# Shaping a minibinder against a putative transcription termination protein

The starting design is a helical minibinder of 76 residues. It sits against a putative nucleic-acid-binding protein from Thermoanaerobacteraceae, implicated in transcription termination.

Target sequence: MKTKKVPMRMCLGCQQMKPKKELIRIVRRAKDSGVQVDLTGKVAGRGCYICRNVDCFEKAVKLKRIEKALEIPISEEIYQQLKREVQDEE

Starting binder: GDERLRRELEAYLDQVDPGGPLRIDVEKLLEAVRRYRRGEFADDFDVYEWLARQAGDPERAMVWFEIVMSFIEMQQ

Modelled complex:
Amino acid sequence: MKTKKVPMRMCLGCQQMKPKKELIRIVRRAKDSGVQVDLTGKVAGRGCYICRNVDCFEKAVKLKRIEKALEIPISEEIYQQLKREVQDEE
Amino acid sequence: GDERLRRELEAYLDQVDPGGPLRIDVEKLLEAVRRYRRGEFADDFDVYEWLARQAGDPERAMVWFEIVMSFIEMQQ
Repeated sequence: MKTKKVPMRMCLGCQQMKPKKELIRIVRRAKDSGVQVDLTGKVAGRGCYICRNVDCFEKAVKLKRIEKALEIPISEEIYQQLKREVQDEE
Repeated sequence: GDERLRRELEAYLDQVDPGGPLRIDVEKLLEAVRRYRRGEFADDFDVYEWLARQAGDPERAMVWFEIVMSFIEMQQ
């Protein structure tokens, strides 16, 4: 018998397993390879995740983990948007 | 069967990573899905750890994990 379980994903910053709903998704869109912050969770593409806190954001940026995961350079606009998203949670 | 599962995974990869390198690794992703369905992983972290050994790099492993788990969740 299979019970419902909470979807889990890995944070690029702390590398810990977290409920997906607690994380921010960054996606490289399938349709055009553009990068966006995906607040819906429904944008088709290759995705990666970070916790909604400054420490995880700064670690992922310092170690270039978003760029490595998505295999594409990340614009300053995306970094600024992510920074705003994590600061709202602190 | 297994051939249907493979075709479904390949179609999913075409949807989320069209023409991209993830298709090259479809056998490893498919094996993770098979093992997950057979209950061979102790928990989700075990899935990630197995994928990390295949990927050779933690960022790739996290992307593979997202693909595998999203595919499994989509089929439920």

Helix 4 of the binder runs across the target's strands and reaches a target helix. Its Glu59, Glu66 and Glu73 pair with basic side chains, while Met62, Val63 and Phe65 make nonpolar contacts. Binder helix 3 lies against target Met10 and Met17, and the end of helix 1 meets target Gly45 and Arg46.

All structures and binding effects here are computed, and none has been tested experimentally. Each variant mutates the current lead, initially the starting design, and is compared with it.

## Helices 3 and 4 along the target's strands

After Asp44Thr + Phe65Gln, how well does this binder bind? Probably far less well than before. On helix 3, Thr44 touches target Met8 but gives up the aspartate's salt bridge to Lys5. On helix 4, Gln65 hydrogen-bonds to the target's Met8 backbone, whereas the phenyl ring covered Arg9, Met10 and Met17. Either loss could be responsible.

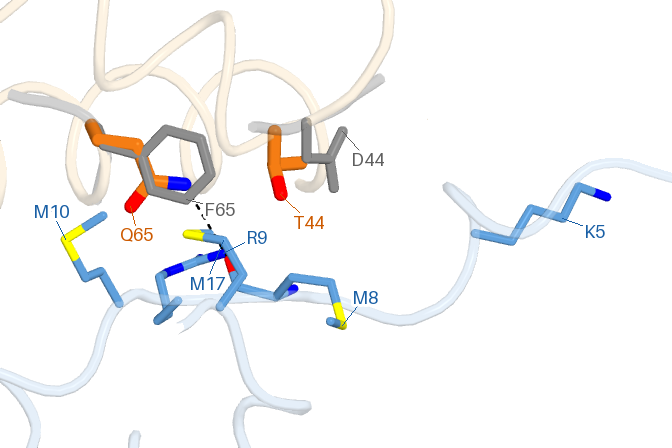
Phe65Gln and Asp44Thr near target Lys5, Met8, Arg9, Met10 and Met17, with old side chains gray, new ones orange and target residues blue. In every panel, a dashed line is a polar contact in that particular model; a bond that most other predictions lack is treated as absent in the text.

What effect does Met69Lys have? An unfavourable one: predicted binding suffers. This helix 4 methionine only grazes target Lys5 and Arg9, and the lysine still grazes Arg9. Binder Tyr36 and Asp44, however, both lose their hold on target Lys5. Added positive charge may be unwelcome beside these basic residues.

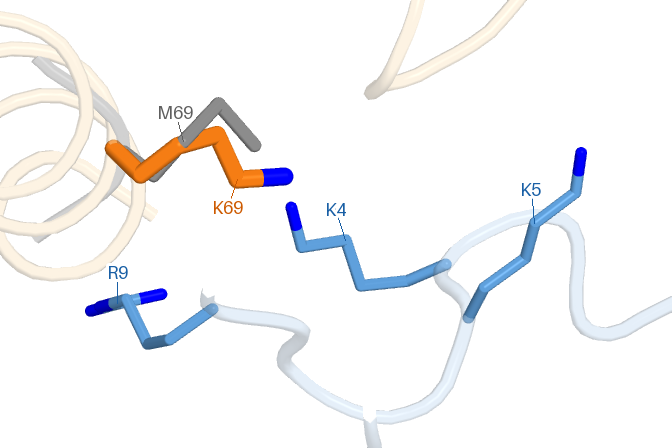
Met69Lys with target Lys4, Lys5 and Arg9.

Would Tyr48Gln bind better or worse than the current lead? Worse, by prediction. The helix 3 tyrosine rests on target Met10. Glutamine reaches Met17 as well, but the binder moves and its helix 1 contacts rearrange. A flexible amide probably supports a methionine less well than a flat ring does.

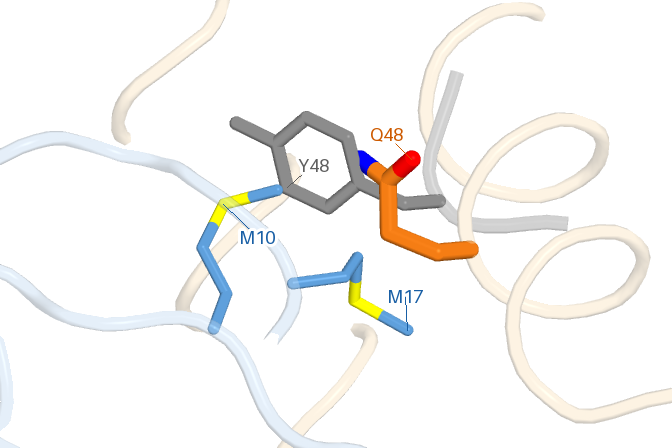
Tyr48Gln with target Met10 and Met17.

What is the predicted consequence of Tyr48Arg? Decline, and a steep one. Arginine also reaches both target methionines, but brings a charge to a greasy patch. The binder settles differently, losing the salt bridge from its Asp44 to target Lys5 and bringing its Asp17 near the similarly negative target Glu71.

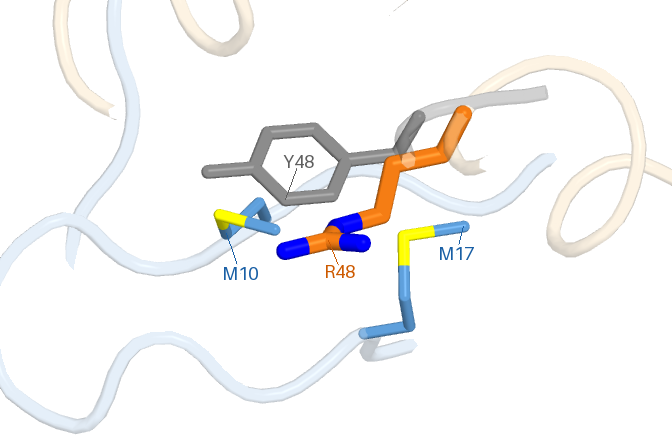
Tyr48Arg with target Met10 and Met17.

What is the binding outcome of Gln15Leu + Glu66Leu? A large predicted reduction. Leu15, on binder helix 1, turns a glancing contact with target Ala30 into a closer one. Leu66 lies against target Cys48 and Tyr49 but cannot replace the glutamate's salt bridge to Arg25, and the binder slips. The missing acid is a plausible cause, although this pair does not isolate it.

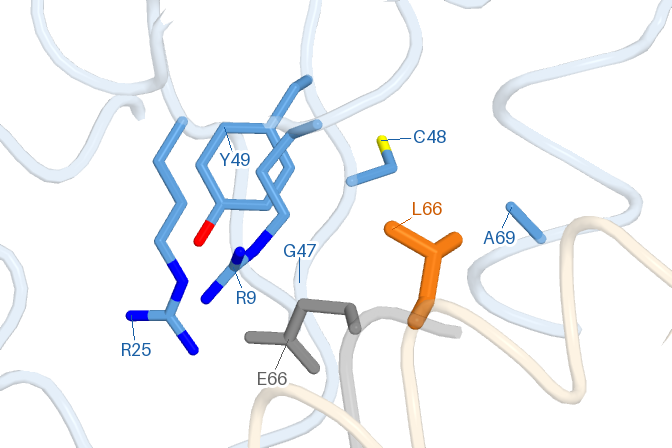
Glu66Leu with target Arg9, Arg25, Gly47, Cys48, Tyr49 and Ala69.

Is Glu73Tyr likely to hurt the interaction? Yes, it likely hurts a great deal. Near the end of helix 4, the glutamate touches target Pro7 and forms a salt bridge with Arg9. With tyrosine, the binder cannot be placed reliably, so the new contacts are unknown. Losing the charge pair is a reasonable suspect.

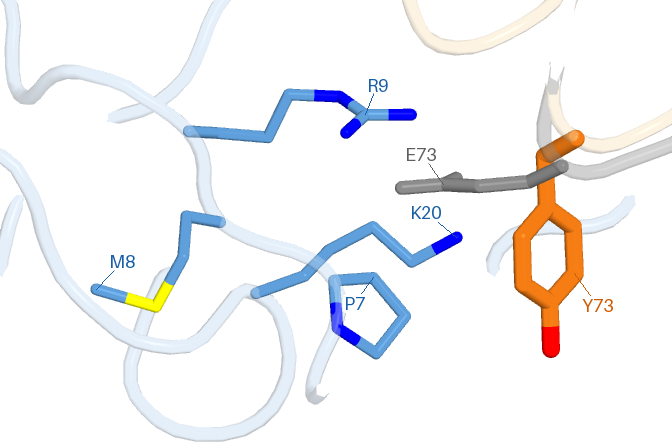
Glu73Tyr with target Pro7, Met8, Arg9 and Lys20.

How well does the binder do with Tyr48Leu + Ser70Lys? Probably much less well, and its position on the target becomes uncertain. The pair removes the ring on target Met10 and replaces a helix 4 serine, hydrogen-bonded to target Arg9, with a potentially repulsive lysine. Their effects cannot be separated.

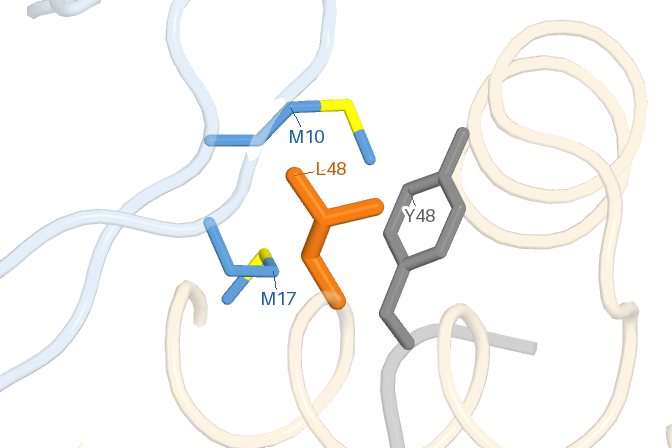
Tyr48Leu with target Met10 and Met17.

How does Tyr48Asn affect binding? Unfavourably, in the prediction. Asparagine touches target Met10 and Met17, but binder Phe65 loses Met10 and binder Asp44 loses Met17. As with glutamine and arginine, reaching both methionines seems a poor substitute for an aromatic face.

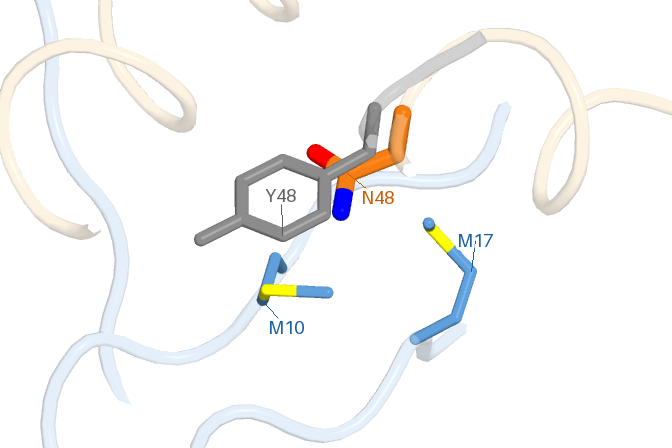
Tyr48Asn with target Met10 and Met17.

## The middle and start of helix 4

Would Glu66Met bind better or worse than the current lead? It is predicted to be far worse. Methionine leaves target Arg9, Arg25 and Tyr49 for Arg46, Cys48 and Ala69, and the binder is displaced. This time the mutation stands alone, strengthening the inference that the site needs an acid more than it needs hydrophobic bulk.

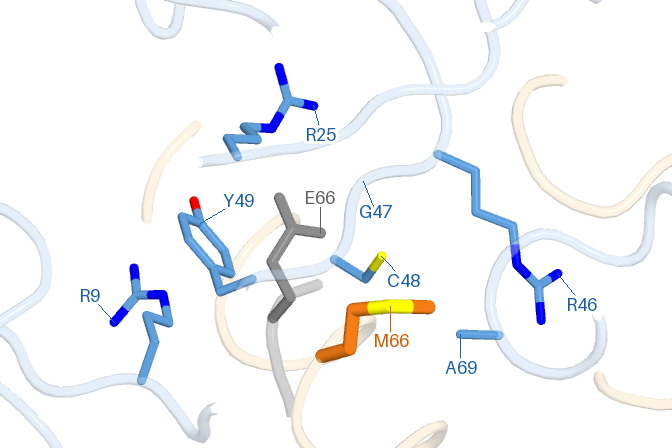
Glu66Met with target Arg9, Arg25, Arg46, Gly47, Cys48, Tyr49 and Ala69.

What verdict sums up Glu59Arg? Decline, according to the model. At the start of helix 4, the glutamate forms salt bridges with Arg65 and Lys68 on the target helix. Arginine loses both and sets its own positive charge beside Lys68. A new bridge from binder Glu73 to target Lys20 apparently does not compensate.

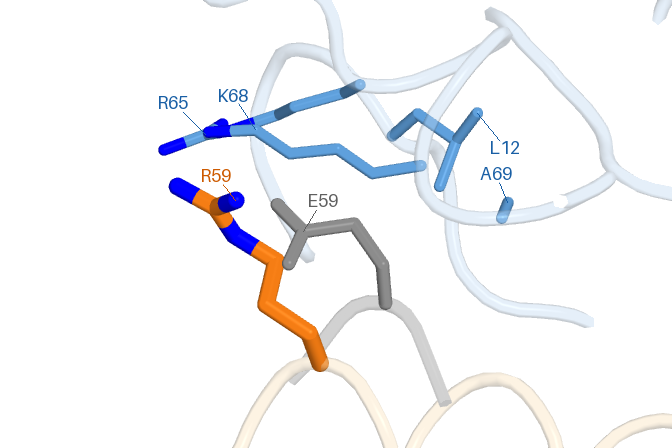
Glu59Arg with target Leu12, Arg65, Lys68 and Ala69.

What comes of Val63Glu? A sharp drop in predicted binding. The valine nestles against target Arg46 and Ala69, while the glutamate variant has no dependable bound arrangement. Even on a basic target, this spot may be too snug and nonpolar for a carboxylate.

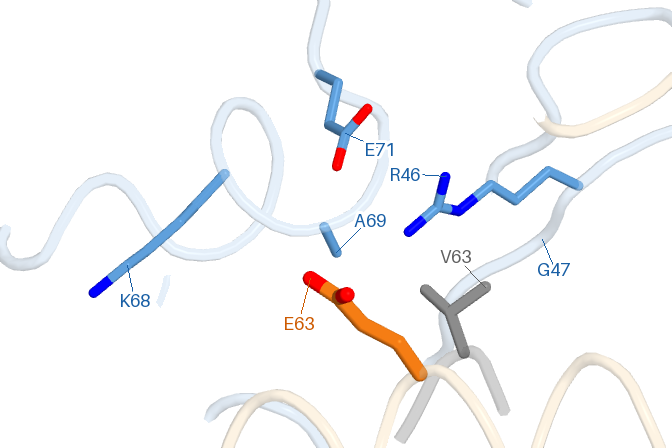
Val63Glu with target Arg46, Gly47, Lys68, Ala69 and Glu71.

Is Phe65Tyr likely to harm binding? Yes, it probably does. The ring stays against target Arg9 and Met17 and gains a hydrogen bond to the Met8 backbone, but leaves Met10. Binder Glu66 also loses its contact with target Arg9. The new bond may not repay these disturbances.

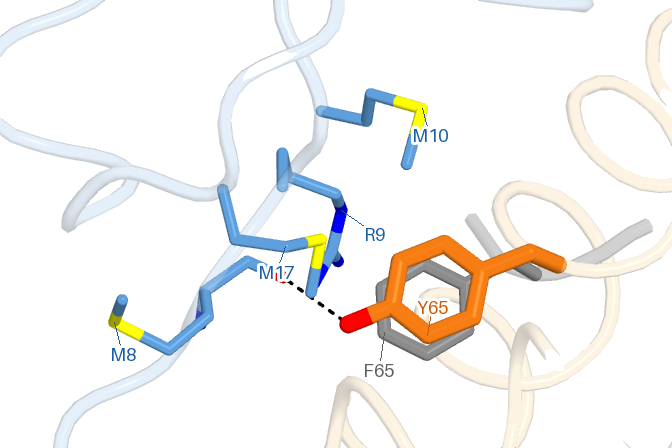
Phe65Tyr with target Met8, Arg9, Met10 and Met17.

After Met62Ala, how well does this binder bind? Probably better than before, and this variant becomes the current lead. The methionine lies against target Met10, Leu12 and Gln15, whereas alanine only brushes the first two. Binder Phe65 also loses Met10. These thinner contacts do not explain the gain, though a small side chain might relieve crowding.

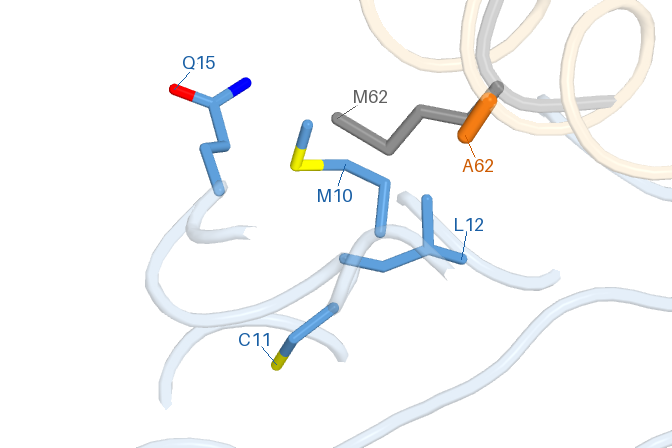
Met62Ala with target Met10, Cys11, Leu12 and Gln15.

## Helices 1 and 2, and the arginines facing helix 4

What effect does Gln15Asn + Pro21Val have? A neutral one: predicted binding is about the same, so the Met62Ala design stays the lead. Binder Asn15, like the glutamine, only skims target Ala30. On helix 2, the proline grazes target Arg46 and Glu71, while valine leans on Arg28. Binder Val16, Asp17 and Leu22 close around target Arg46, but its backbone hydrogen bond and salt bridge to the binder disappear, perhaps cancelling the gain.

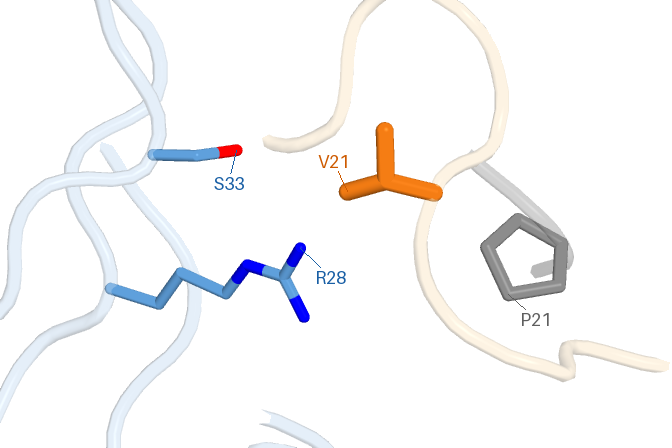
Pro21Val with target Arg28 and Ser33, the old binder overlaid on the new pose.

Would Asp25Ser + Glu66Asp bind better or worse than the current lead? Better, by prediction, and both mutations are carried forward alongside Met62Ala. Binder position 25, on helix 2, has no lasting target contact in either form. The shorter Asp66 keeps the salt bridge to target Arg25, adds one to Arg9 and hydrogen-bonds to Tyr49. Binder Pro21 and Leu22 also settle against target Arg46. The aspartate's network is an appealing explanation, but neither mutation is tested alone.

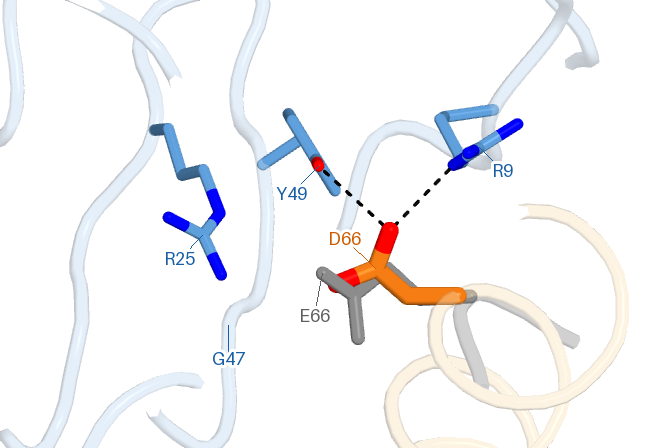
Glu66Asp with target Arg9, Arg25, Gly47 and Tyr49.

## The aromatic residues over target Met10 and Met17

What change is expected from Phe65Tyr on this lead? None, so the lead stands. Tyrosine again hydrogen-bonds to the target's Met8 backbone and retains Arg9 and Met17, while binder Pro21 loses target Arg46. Here the phenylalanine already lacks its Met10 contact, which may be why a swap that was costly earlier is now tolerated.

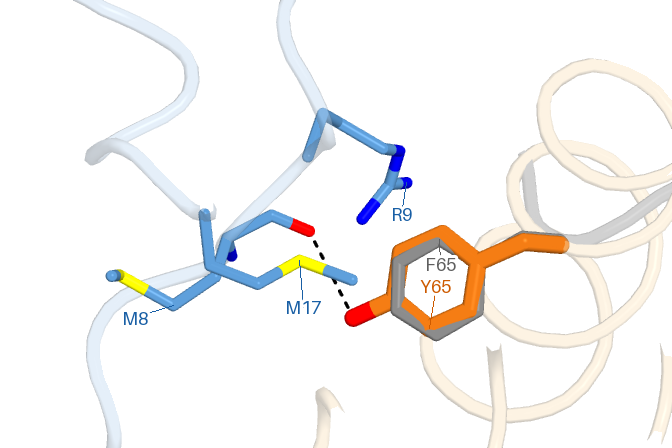
Phe65Tyr with target Met8, Arg9 and Met17.

What is the binding outcome of Phe45Arg + Tyr48Phe? No meaningful shift is predicted, and neither mutation is kept. On helix 3, Arg45 trades contact with target Met10 and Met17 for a hydrogen bond to the target's Gln15 backbone. Phe48 covers both methionines, as the tyrosine does in this lead. That suggests the ring matters more than its hydroxyl, though the two mutations could offset each other.

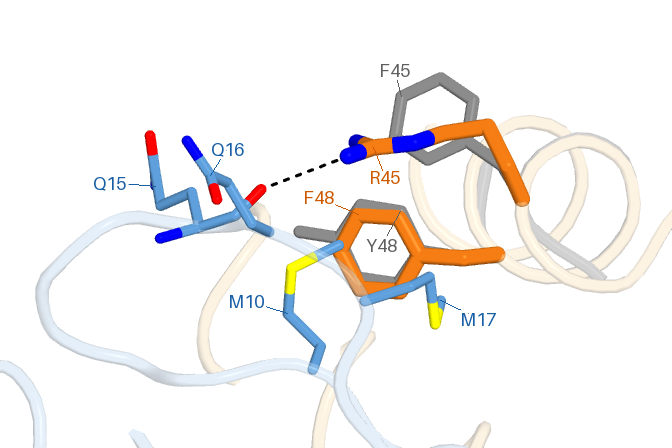
Tyr48Phe and Phe45Arg with target Met10, Gln15, Gln16 and Met17.

## What this target wants from a binder

The best design carries Asp25Ser + Met62Ala + Glu66Asp. It is predicted to bind better than the start, with a confidently modelled interface.

Its sequence: GDERLRRELEAYLDQVDPGGPLRISVEKLLEAVRRYRRGEFADDFDVYEWLARQAGDPERAAVWFDIVMSFIEMQQ

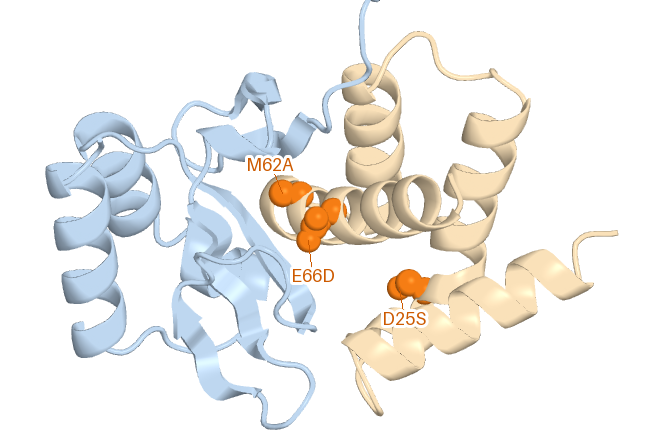
The whole final complex, with the target pale blue, the binder pale orange and side chains that differ from the start as orange spheres.

The predictions favor acids along binder helix 4: Glu59 facing target Arg65 and Lys68, Asp66 meeting Arg9, Arg25 and Tyr49, and Glu73 pairing with Arg9. In the best design, binder Ser70 also hydrogen-bonds to target Arg9, while binder Asp17 and Arg60 form salt bridges with target Arg46 and Glu71, respectively.

Among these charges, the models prefer compact nonpolar side chains at binder positions 62 and 63, with alanine outdoing methionine at 62. They favor aromatic rings at 48 and 65 over the target's methionines. Phenylalanine is the safer choice at 65, since tolerance of tyrosine depends on the rest of the design.

The predictions argue against hydrophobic replacements for the acids at binder positions 66 and 73, positive charge at 59 or 69, an acid at 63, and amides or arginine at 48. Extra contact alone is a poor guide: the target appears to reward side chains whose charge and size suit the patch they face.